# Side-chain swaps in a minibinder against a DUF1934 protein

The target was a DUF1934 domain-containing protein from Bacillales.

Target sequence: MDSKTAGQTVQIRLHSSIQHPGQDKETHQIEALGRYVEKMGSSYLQYEEDQDGQKIQTTVKLGSDDALIMRSGAIKMRLPFSVGDDRQGEYRNNHVTFKLQVKTKVLRFIEEEMSGEFEVAYELYAEGSLLGTYELSITYSEGIK

Starting minibinder: MEKYKLKGAMRFGNTLVFRVEDEKGEKRIFFIRKKDIDEKYLKVLNERDDFEFLLEVLQSWLKKQ

This is the structural model for those sequences.
Amino acid sequence: MDSKTAGQTVQIRLHSSIQHPGQDKETHQIEALGRYVEKMGSSYLQYEEDQDGQKIQTTVKLGSDDALIMRSGAIKMRLPFSVGDDRQGEYRNNHVTFKLQVKTKVLRFIEEEMSGEFEVAYELYAEGSLLGTYELSITYSEGIK
Amino acid sequence: MEKYKLKGAMRFGNTLVFRVEDEKGEKRIFFIRKKDIDEKYLKVLNERDDFEFLLEVLQSWLKKQ
């Protein structure tokens, strides 16, 4: 039985890296439970993060040619990725909407029977100014027990 | 004292990103780590997000530089 179509609980290990101009690189690692869903031929990861006491729901549309990160909750963010094809993203809070240029440097997705690896490295720009350089690496696996 | 018009602010990780215009109309971006913000502002950051408050946070940080 292929449970991936109906949604599957997965263990997620996430590494992220953030470097803003004039600052040292910051790294972060999380292990969490999330969901893996297959829908209309696409694979998705869903998980929740805490950020300053606020919950953020994150959905990643996995892919090697195209990918998408969507975040919702206290803020809304949409980041489309494609290597060699800068895409327009968006950040929104209660007061403002920022249009973002997303320049994708690395996009990699490798899927195995019970696990997968996703990596994206990108830069964000607002109105021509560099906001920062970012990396996100996710491994997920189905629970065994 | 330099005056800035706040055009936007967002949170990205543990950093606040402030987009401003200076008095000449030139765009500037400030990156402020939350650990570098006075505790009195940090305590209410989740409750206050109006531009007057955020500009005060930015100006307080600038005085320390």
């Amino acid at each position: 039985m292929d449970s991936k179509t109906a949604g599957q609980t997965v263990q997620i290990r996430l590494h992220s890296s953030i470097q803003h101009p004039g600052q040292d690189k910051e790294t972060h690692q999380i292990e969490a439970l999330g969901r893996y869903v297959e829908k209309m031929g696409s694979s998705y990861l869903q998980y929740e993060e805490d950020q300053d006491g606020q919950k953020i729901q994150t959905t990643v549309k996995l892919g090697s040619d195209d990918a998408l990160i969507m975040r919702s909750g206290a803020i809304k963010m949409r980041l489309p990725f494609s290597v060699g094809d800068d895409r327009q993203g968006e950040y929104r809070n209660n007061h403002v909407t920022f249009k973002l240029q997303v320049k994708t440097k690395v996009l990699r997705f490798i899927e195995e029977e019970m696990s997968g690896e996703f990596e994206v490295a990108y830069e964000l720009y607002a109105e021509g100014s560099l906001l920062g350089t970012y990396e996100l690496s996710i491994t997920y696996s189905e629970g065994i027990k | 004292m330099e005056k800035y018009k706040l055009k936007g602010a967002m949170r990205f990780g543990n950093t606040l990103v402030f987009r401003v215009e200076d008095e000449k109309g030139e765009k500037r971006i400030f990156f402020i780590r939350k650990k570098d913000i006075d505790e009195k502002y940090l305590k209410v950051l989740n409750e206050r997000d109006d531009f007057e408050f955020l500009l005060e946070v930015l100006q307080s940080w600038l005085k320390k530089q």

Every complex here was modelled, and every binding outcome was a prediction rather than a measurement.

## Trial 1: arginine 11 to lysine

Swapping arginine 11 to lysine, in the binder's first strand, left predicted binding about where it was. The positive charge survived on a smaller head group, but neither version settled into a reliable position on the target. The starting design remained the parent sequence, the best so far and the basis for the next swap.

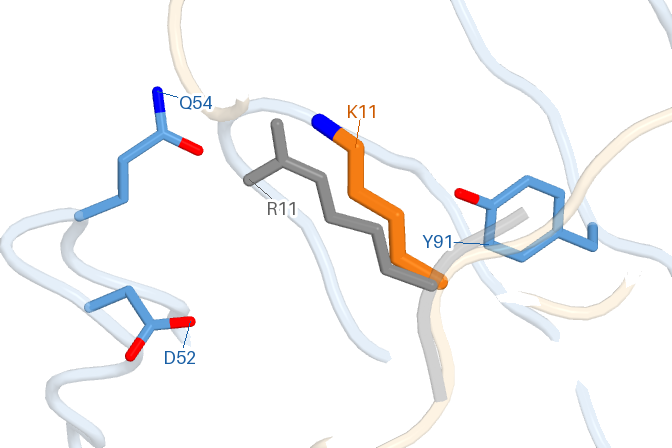
Arginine 11 to lysine, with the old side chain in gray, the new one in orange, and target residues Asp52, Gln54 and Tyr91 in blue. These views use one predicted model apiece and draw its polar contacts as dashes; some don't hold up in repeat predictions, and the text doesn't count them.

## Trial 2: arginine 11 to glycine, asparagine 14 to leucine

All told, the variant combining arginine 11 to glycine with asparagine 14 to leucine was predicted to bind much like the parent sequence. The first strand lost a side chain and the following loop became greasier, yet the binder's placement stayed uncertain. Neither swap was kept.

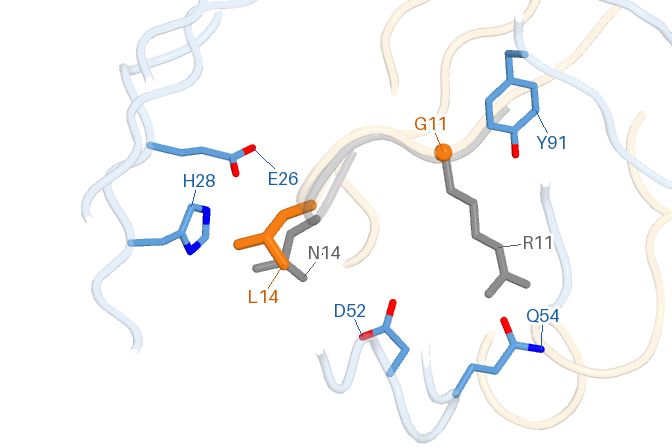
Arginine 11 to glycine and asparagine 14 to leucine, with target Glu26, His28, Asp52, Gln54 and Tyr91.

## Trial 3: arginine 11 to methionine

Basically, arginine 11 to methionine pushed predicted binding nowhere. Methionine offered a long, flexible chain without the charge, but there was still no dependable interface to inspect, and the parent sequence stood.

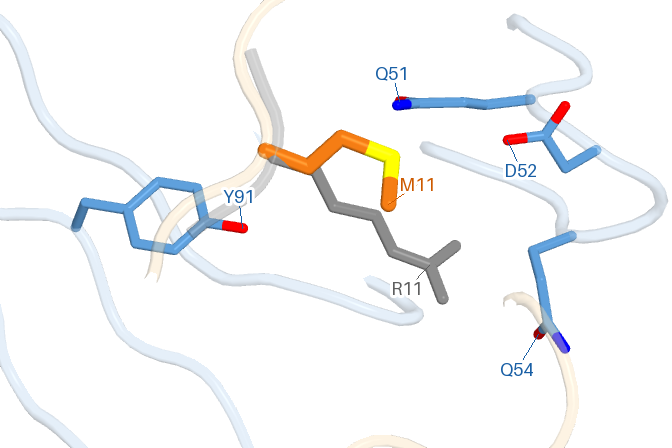
Arginine 11 to methionine, with target Gln51, Asp52, Gln54 and Tyr91.

## Trial 4: arginine 33 to threonine

In silico, arginine 33 to threonine did not appreciably alter affinity. Threonine generally suits a strand, and this position lay in the binder's third. The docking was unresolved with either residue, however, and Arg33 stayed.

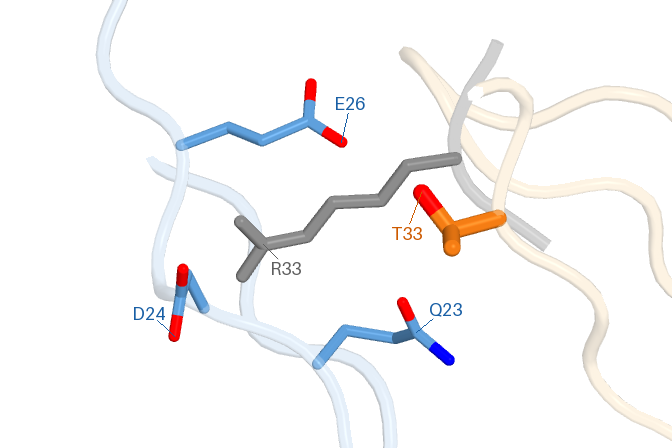
Arginine 33 to threonine, with target Gln23, Asp24 and Glu26.

## Trial 5: methionine 10 to phenylalanine, lysine 34 to asparagine

A variant carrying methionine 10 to phenylalanine and lysine 34 to asparagine was set against the parent sequence, and its predicted binding was inferior. A rigid ring had replaced a flexible chain in the first strand, and a loop had lost a positive charge. With neither complex reliably modelled, contacts could not explain the drop or assign it to one swap. Both were discarded.

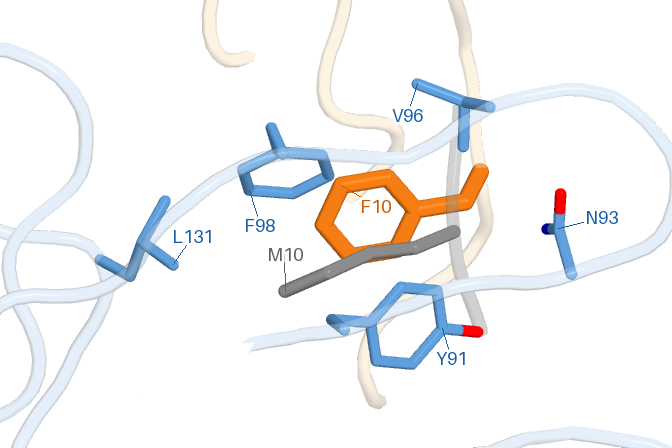
Methionine 10 to phenylalanine, with target Tyr91, Asn93, Val96, Phe98 and Leu131.

## Trial 6: arginine 11 to glutamine

Back in the binder's first strand, arginine 11 to glutamine left computed binding essentially as it was. The neutral amide could both donate and accept hydrogen bonds, but it brought no clearer fit to the target and was not retained.

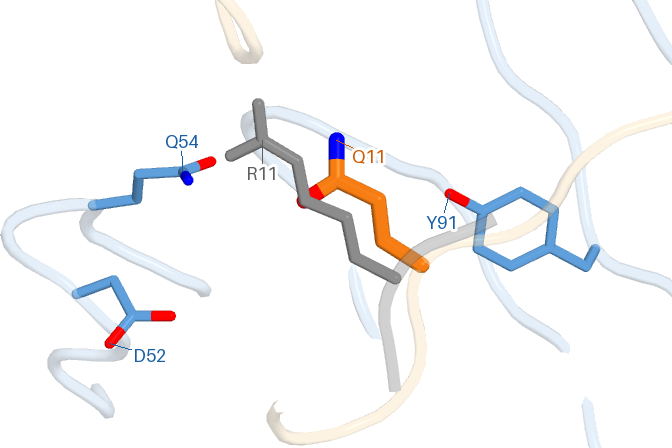
Arginine 11 to glutamine, with target Asp52, Gln54 and Tyr91.

## Trial 7: lysine 27 to glutamate

On the whole, the lysine 27 to glutamate variant was predicted to bind no differently. This was a full charge reversal on the third strand, and the binder lacked a definite seat on the target with either charge. Lys27 stayed.

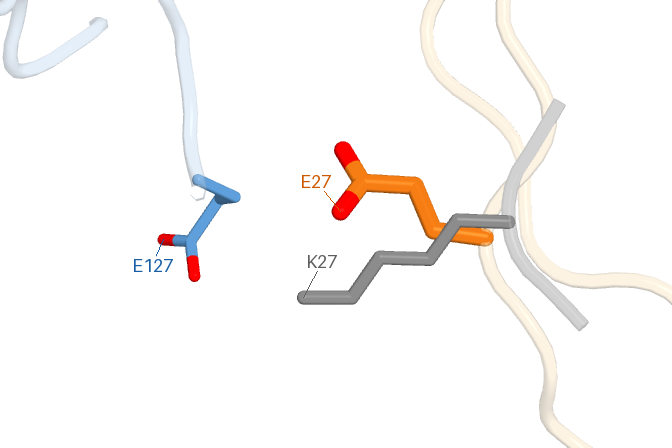
Lysine 27 to glutamate, with target Glu127.

## Trial 8: lysine 27 to threonine

Lysine 27 to threonine moved predicted binding neither up nor down. A short, neutral side chain did no more to define the complex than the charged ones had, so the parent sequence was unchanged.

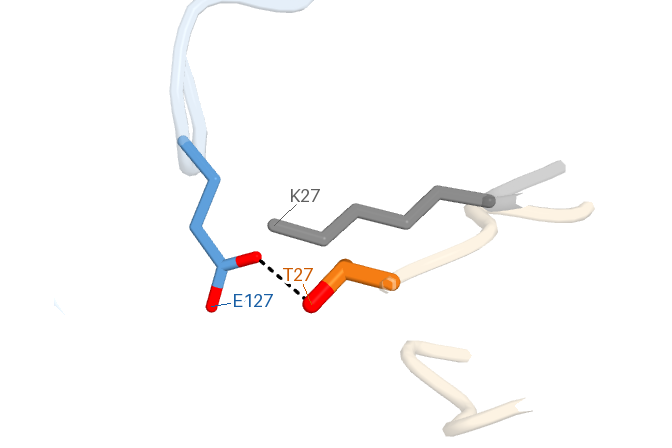
Lysine 27 to threonine, with target Glu127.

## Trial 9: aspartate 49 to asparagine, phenylalanine 51 to leucine

Together, aspartate 49 to asparagine and phenylalanine 51 to leucine were not expected to alter affinity. One neutralized a loop residue, and the other trimmed a hydrophobic side chain in the binder's second helix. No trustworthy contacts emerged, and neither went forward.

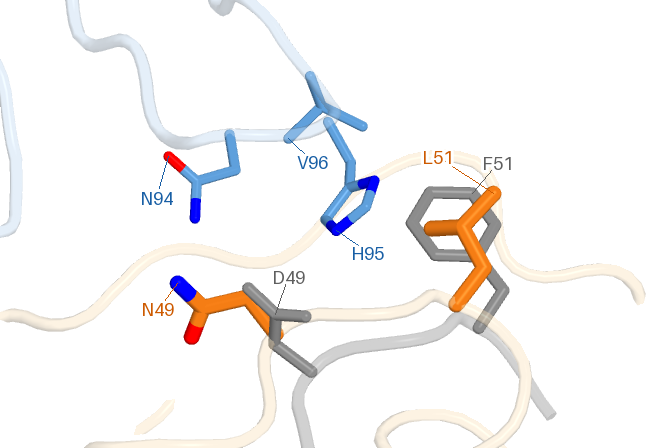
Aspartate 49 to asparagine and phenylalanine 51 to leucine, with target Asn94, His95 and Val96.

## Trial 10: arginine 11 to isoleucine

When the arginine 11 to isoleucine variant was compared with the parent sequence, their predicted binding was hard to tell apart. Isoleucine is hydrophobic and favors strands, but at this position those properties left the binding mode undetermined. Arg11 remained.

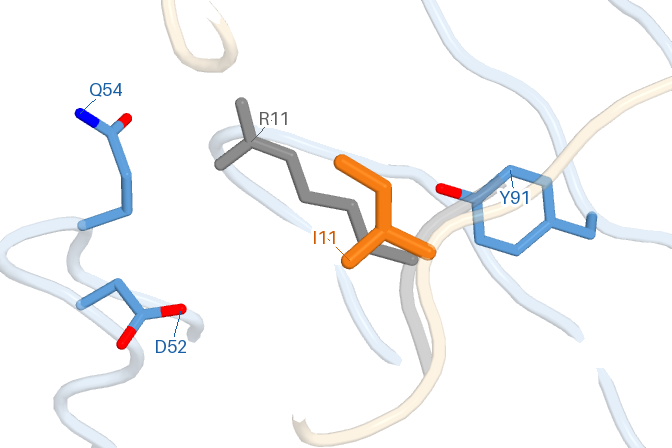
Arginine 11 to isoleucine, with target Asp52, Gln54 and Tyr91.

## Trial 11: phenylalanine 12 to alanine, aspartate 49 to leucine

Phenylalanine 12 to alanine in the binder's first strand, paired with aspartate 49 to leucine in a loop, left modelled binding roughly level. Removing an entire ring often matters, but a binder without a settled interface may have had little to lose. The pair was set aside.

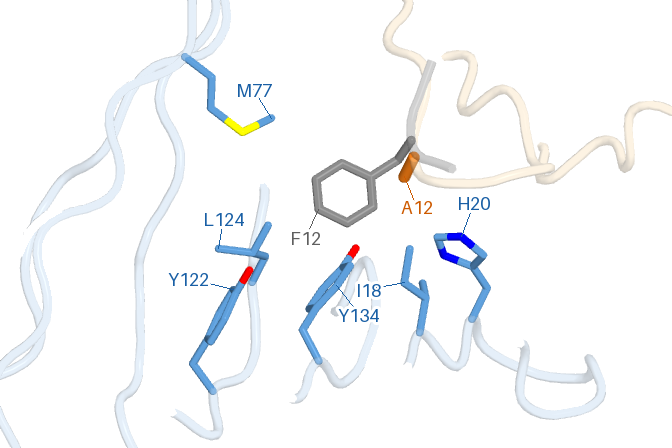
Phenylalanine 12 to alanine, with target Ile18, His20, Met77, Tyr122, Leu124 and Tyr134.

## Trial 12: phenylalanine 31 to valine

All told, the phenylalanine 31 to valine variant was predicted to bind about as well as the parent sequence. A small branched side chain replaced an aromatic one in the third strand, with the docking doubtful before and after. The starting design was still the parent sequence.

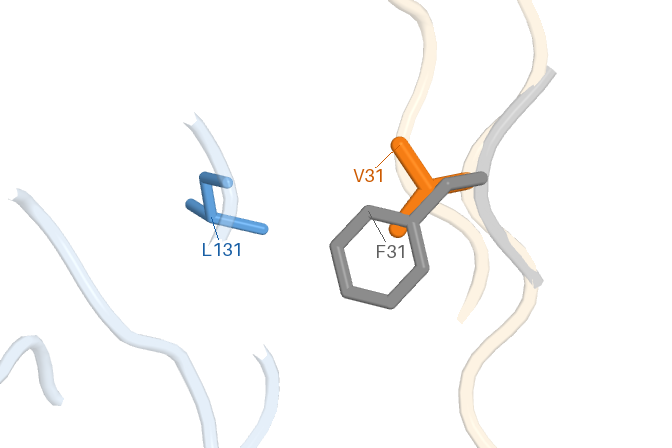
Phenylalanine 31 to valine, with the old binder laid onto the new pose and target Leu131 drawn.

## Trial 13: alanine 9 to valine

Alanine 9 to valine pushed predicted binding sharply upward. Where the alanine version had no reliable placement, this one took up a defined position, with Val9, in the binder's first strand, making a backbone hydrogen bond to target Asn93.

Now, alanine has the same backbone groups, so why should the side chain have mattered? Valine branches close to the backbone and favors an extended conformation, and it plausibly steadied this stretch for pairing with the target's strand. Any such effect was particular to the site, since isoleucine at position 11 had not helped. The Val9 variant became the parent sequence.

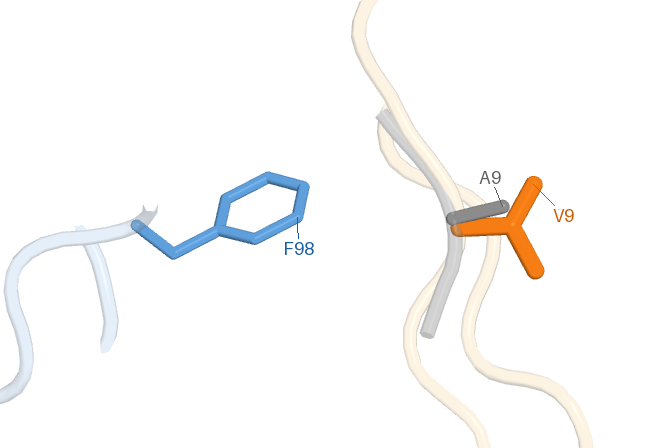
Alanine 9 to valine, with target Phe98.

## Trial 14: phenylalanine 12 to isoleucine, aspartate 49 to leucine

In silico, phenylalanine 12 to isoleucine combined with aspartate 49 to leucine lowered affinity. The binder's Phe12 had nestled against target His20, Tyr91, Leu124 and Tyr134. Ile12 kept His20 and Tyr134 and added a backbone hydrogen bond to His20, but let go of Tyr91 and Leu124.

In the binder's loop, Asp49 had rested against target His95 and held it through a backbone hydrogen bond and a further hydrogen bond. Leu49, with no polar side chain, kept only the backbone bond and leaned on target Asn94 instead. Elsewhere, binder Arg19, Lys27 and Asn46 lost their packing against target Ala126, Glu127 and Asp52, respectively. Either swap could have been responsible, and both were dropped.

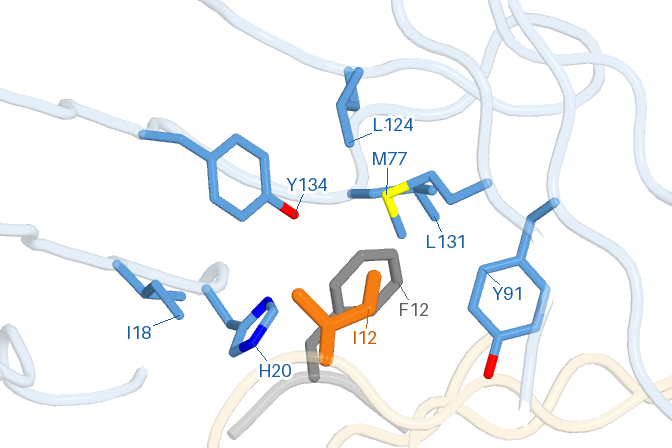
Phenylalanine 12 to isoleucine, with target Ile18, His20, Met77, Tyr91, Leu124, Leu131 and Tyr134.

## Trial 15: phenylalanine 12 to leucine

The phenylalanine 12 to leucine variant was set against the parent sequence, and its predicted binding was superior. Like the ring before it, Leu12 pressed against target His20 and Tyr91. It exchanged target Leu124 and Tyr134 for Leu131 and gained a backbone hydrogen bond to His20. The improvement came even though binder Asn14 lost a backbone hydrogen bond to target Glu26, and binder Lys27 eased away from target Glu127.

Notice that isoleucine had also bonded to His20, but without keeping Tyr91. Leucine, smaller than phenylalanine and branched farther out than isoleucine, may have had the shape to do both, although the second swap in the isoleucine trial blurred that comparison. Leu12 joined Val9 in the parent sequence.

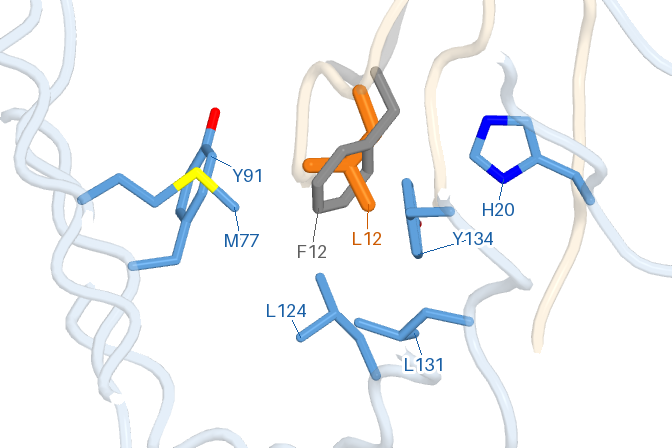
Phenylalanine 12 to leucine, with target His20, Met77, Tyr91, Leu124, Leu131 and Tyr134.

## Trial 16: arginine 11 to phenylalanine

Next door in the binder's first strand, arginine 11 to phenylalanine weakened predicted binding. Both residues made the same backbone hydrogen bond to target Tyr91, so the contacts did not explain the loss. Earlier swaps here had been neutral, but they were made before the binder had a defined position and may have said little about this interface. Arg11 was retained.

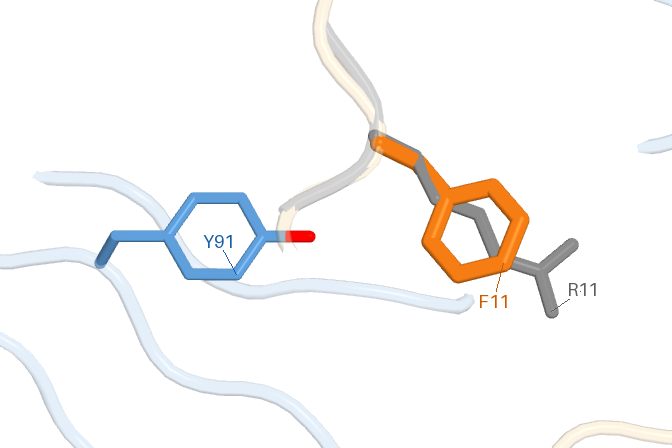
Arginine 11 to phenylalanine, with target Tyr91.

## Trial 17: arginine 19 to methionine, glutamate 26 to asparagine

Overall, the variant with arginine 19 to methionine and glutamate 26 to asparagine was predicted to bind more strongly. In the binder's second strand, Arg19 had lain against target Phe98, Ala126 and Glu127, forming a salt bridge with the glutamate. Met19 gave up the bridge and preserved the packing. Position 26, in the third strand, had no lasting contact with the target before or after. Meanwhile, binder Phe51 gained contact with target Val96, and binder Asn46 stopped packing against target Asp52.

An uncharged, flexible chain may have suited the nonpolar surface of target Phe98 and Ala126 better than arginine did. But neither swap was tried alone, so the credit belonged to the pair, and both entered the parent sequence.

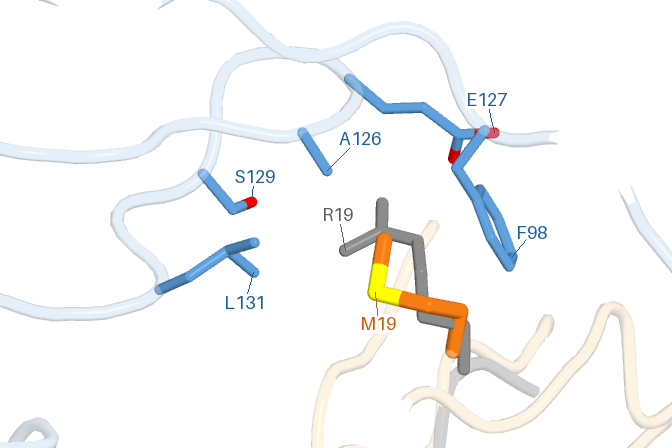
Arginine 19 to methionine, with target Phe98, Ala126, Glu127, Ser129 and Leu131.

## Trial 18: lysine 27 to proline

Basically, lysine 27 to proline took predicted binding nowhere. The binder's Lys27 had only grazed target Glu127, and Pro27 made no persistent contact. Proline often disrupts strands, but it seemed to be tolerated at this fringe of the interface. The swap was not carried forward.

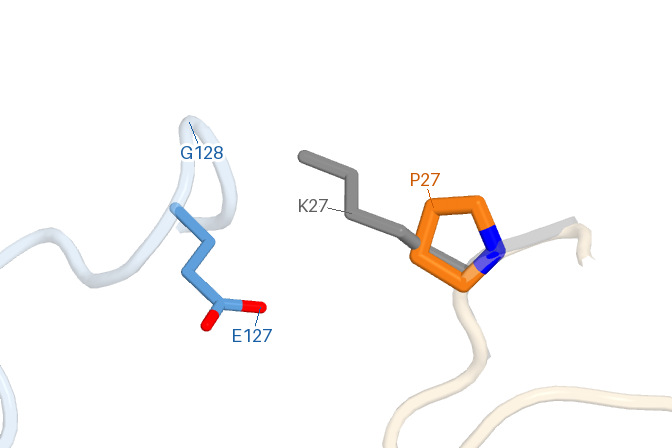
Lysine 27 to proline, with target Glu127 and Gly128.

## The swaps taken together

The best design carried alanine 9 to valine, phenylalanine 12 to leucine, arginine 19 to methionine and glutamate 26 to asparagine. Its predicted binding was far better than the starting design's, and its interface was modelled with confidence.

Final sequence: MEKYKLKGVMRLGNTLVFMVEDEKGNKRIFFIRKKDIDEKYLKVLNERDDFEFLLEVLQSWLKKQ

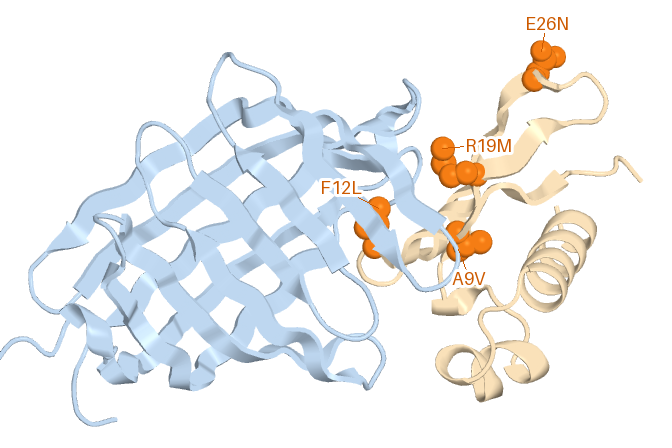
The whole final complex, with the target in pale blue, the binder in pale orange, and side chains that differ from the start as orange spheres.

So what did this target want? Above all, the predictions favored a first binder strand that bonded through its backbone: Val9 to target Asn93, Arg11 to target Tyr91, and Leu12 to target His20. Valine over alanine at position 9 made the largest difference. Along that strand, the preferred packing came from hydrophobic side chains without rings, with Met10 against target Tyr91, Phe98 and Leu131, and Leu12 against target His20, Met77, Tyr91 and Leu131.

Further nonpolar residues widened the footprint. Met19, favored in company with Asn26, met target Phe98, Ala126 and Glu127. Phe31 covered target His20, Pro21 and Leu131, and Phe51 rested on target His95 and Val96.

Polar contacts completed the modelled interface, though their individual worth was not established. Target Gln23 formed a hydrogen bond with binder Thr15 and a backbone one with Phe31, and lay against binder Arg33. Target Asp52 made a salt bridge with binder Lys34, while its backbone bonded to binder Asn46. The binder's Asp49 held target His95.

As for what to avoid, the predictions went against phenylalanine at binder position 11, against Ile12 combined with Leu49 and, with no reliable structure to show why, against Phe10 combined with Asn34. Nothing tried at position 27 helped. They favored a strand-forming valine at 9, leucine at 12 and the Met19 and Asn26 pair, with the surrounding polar contacts left in place.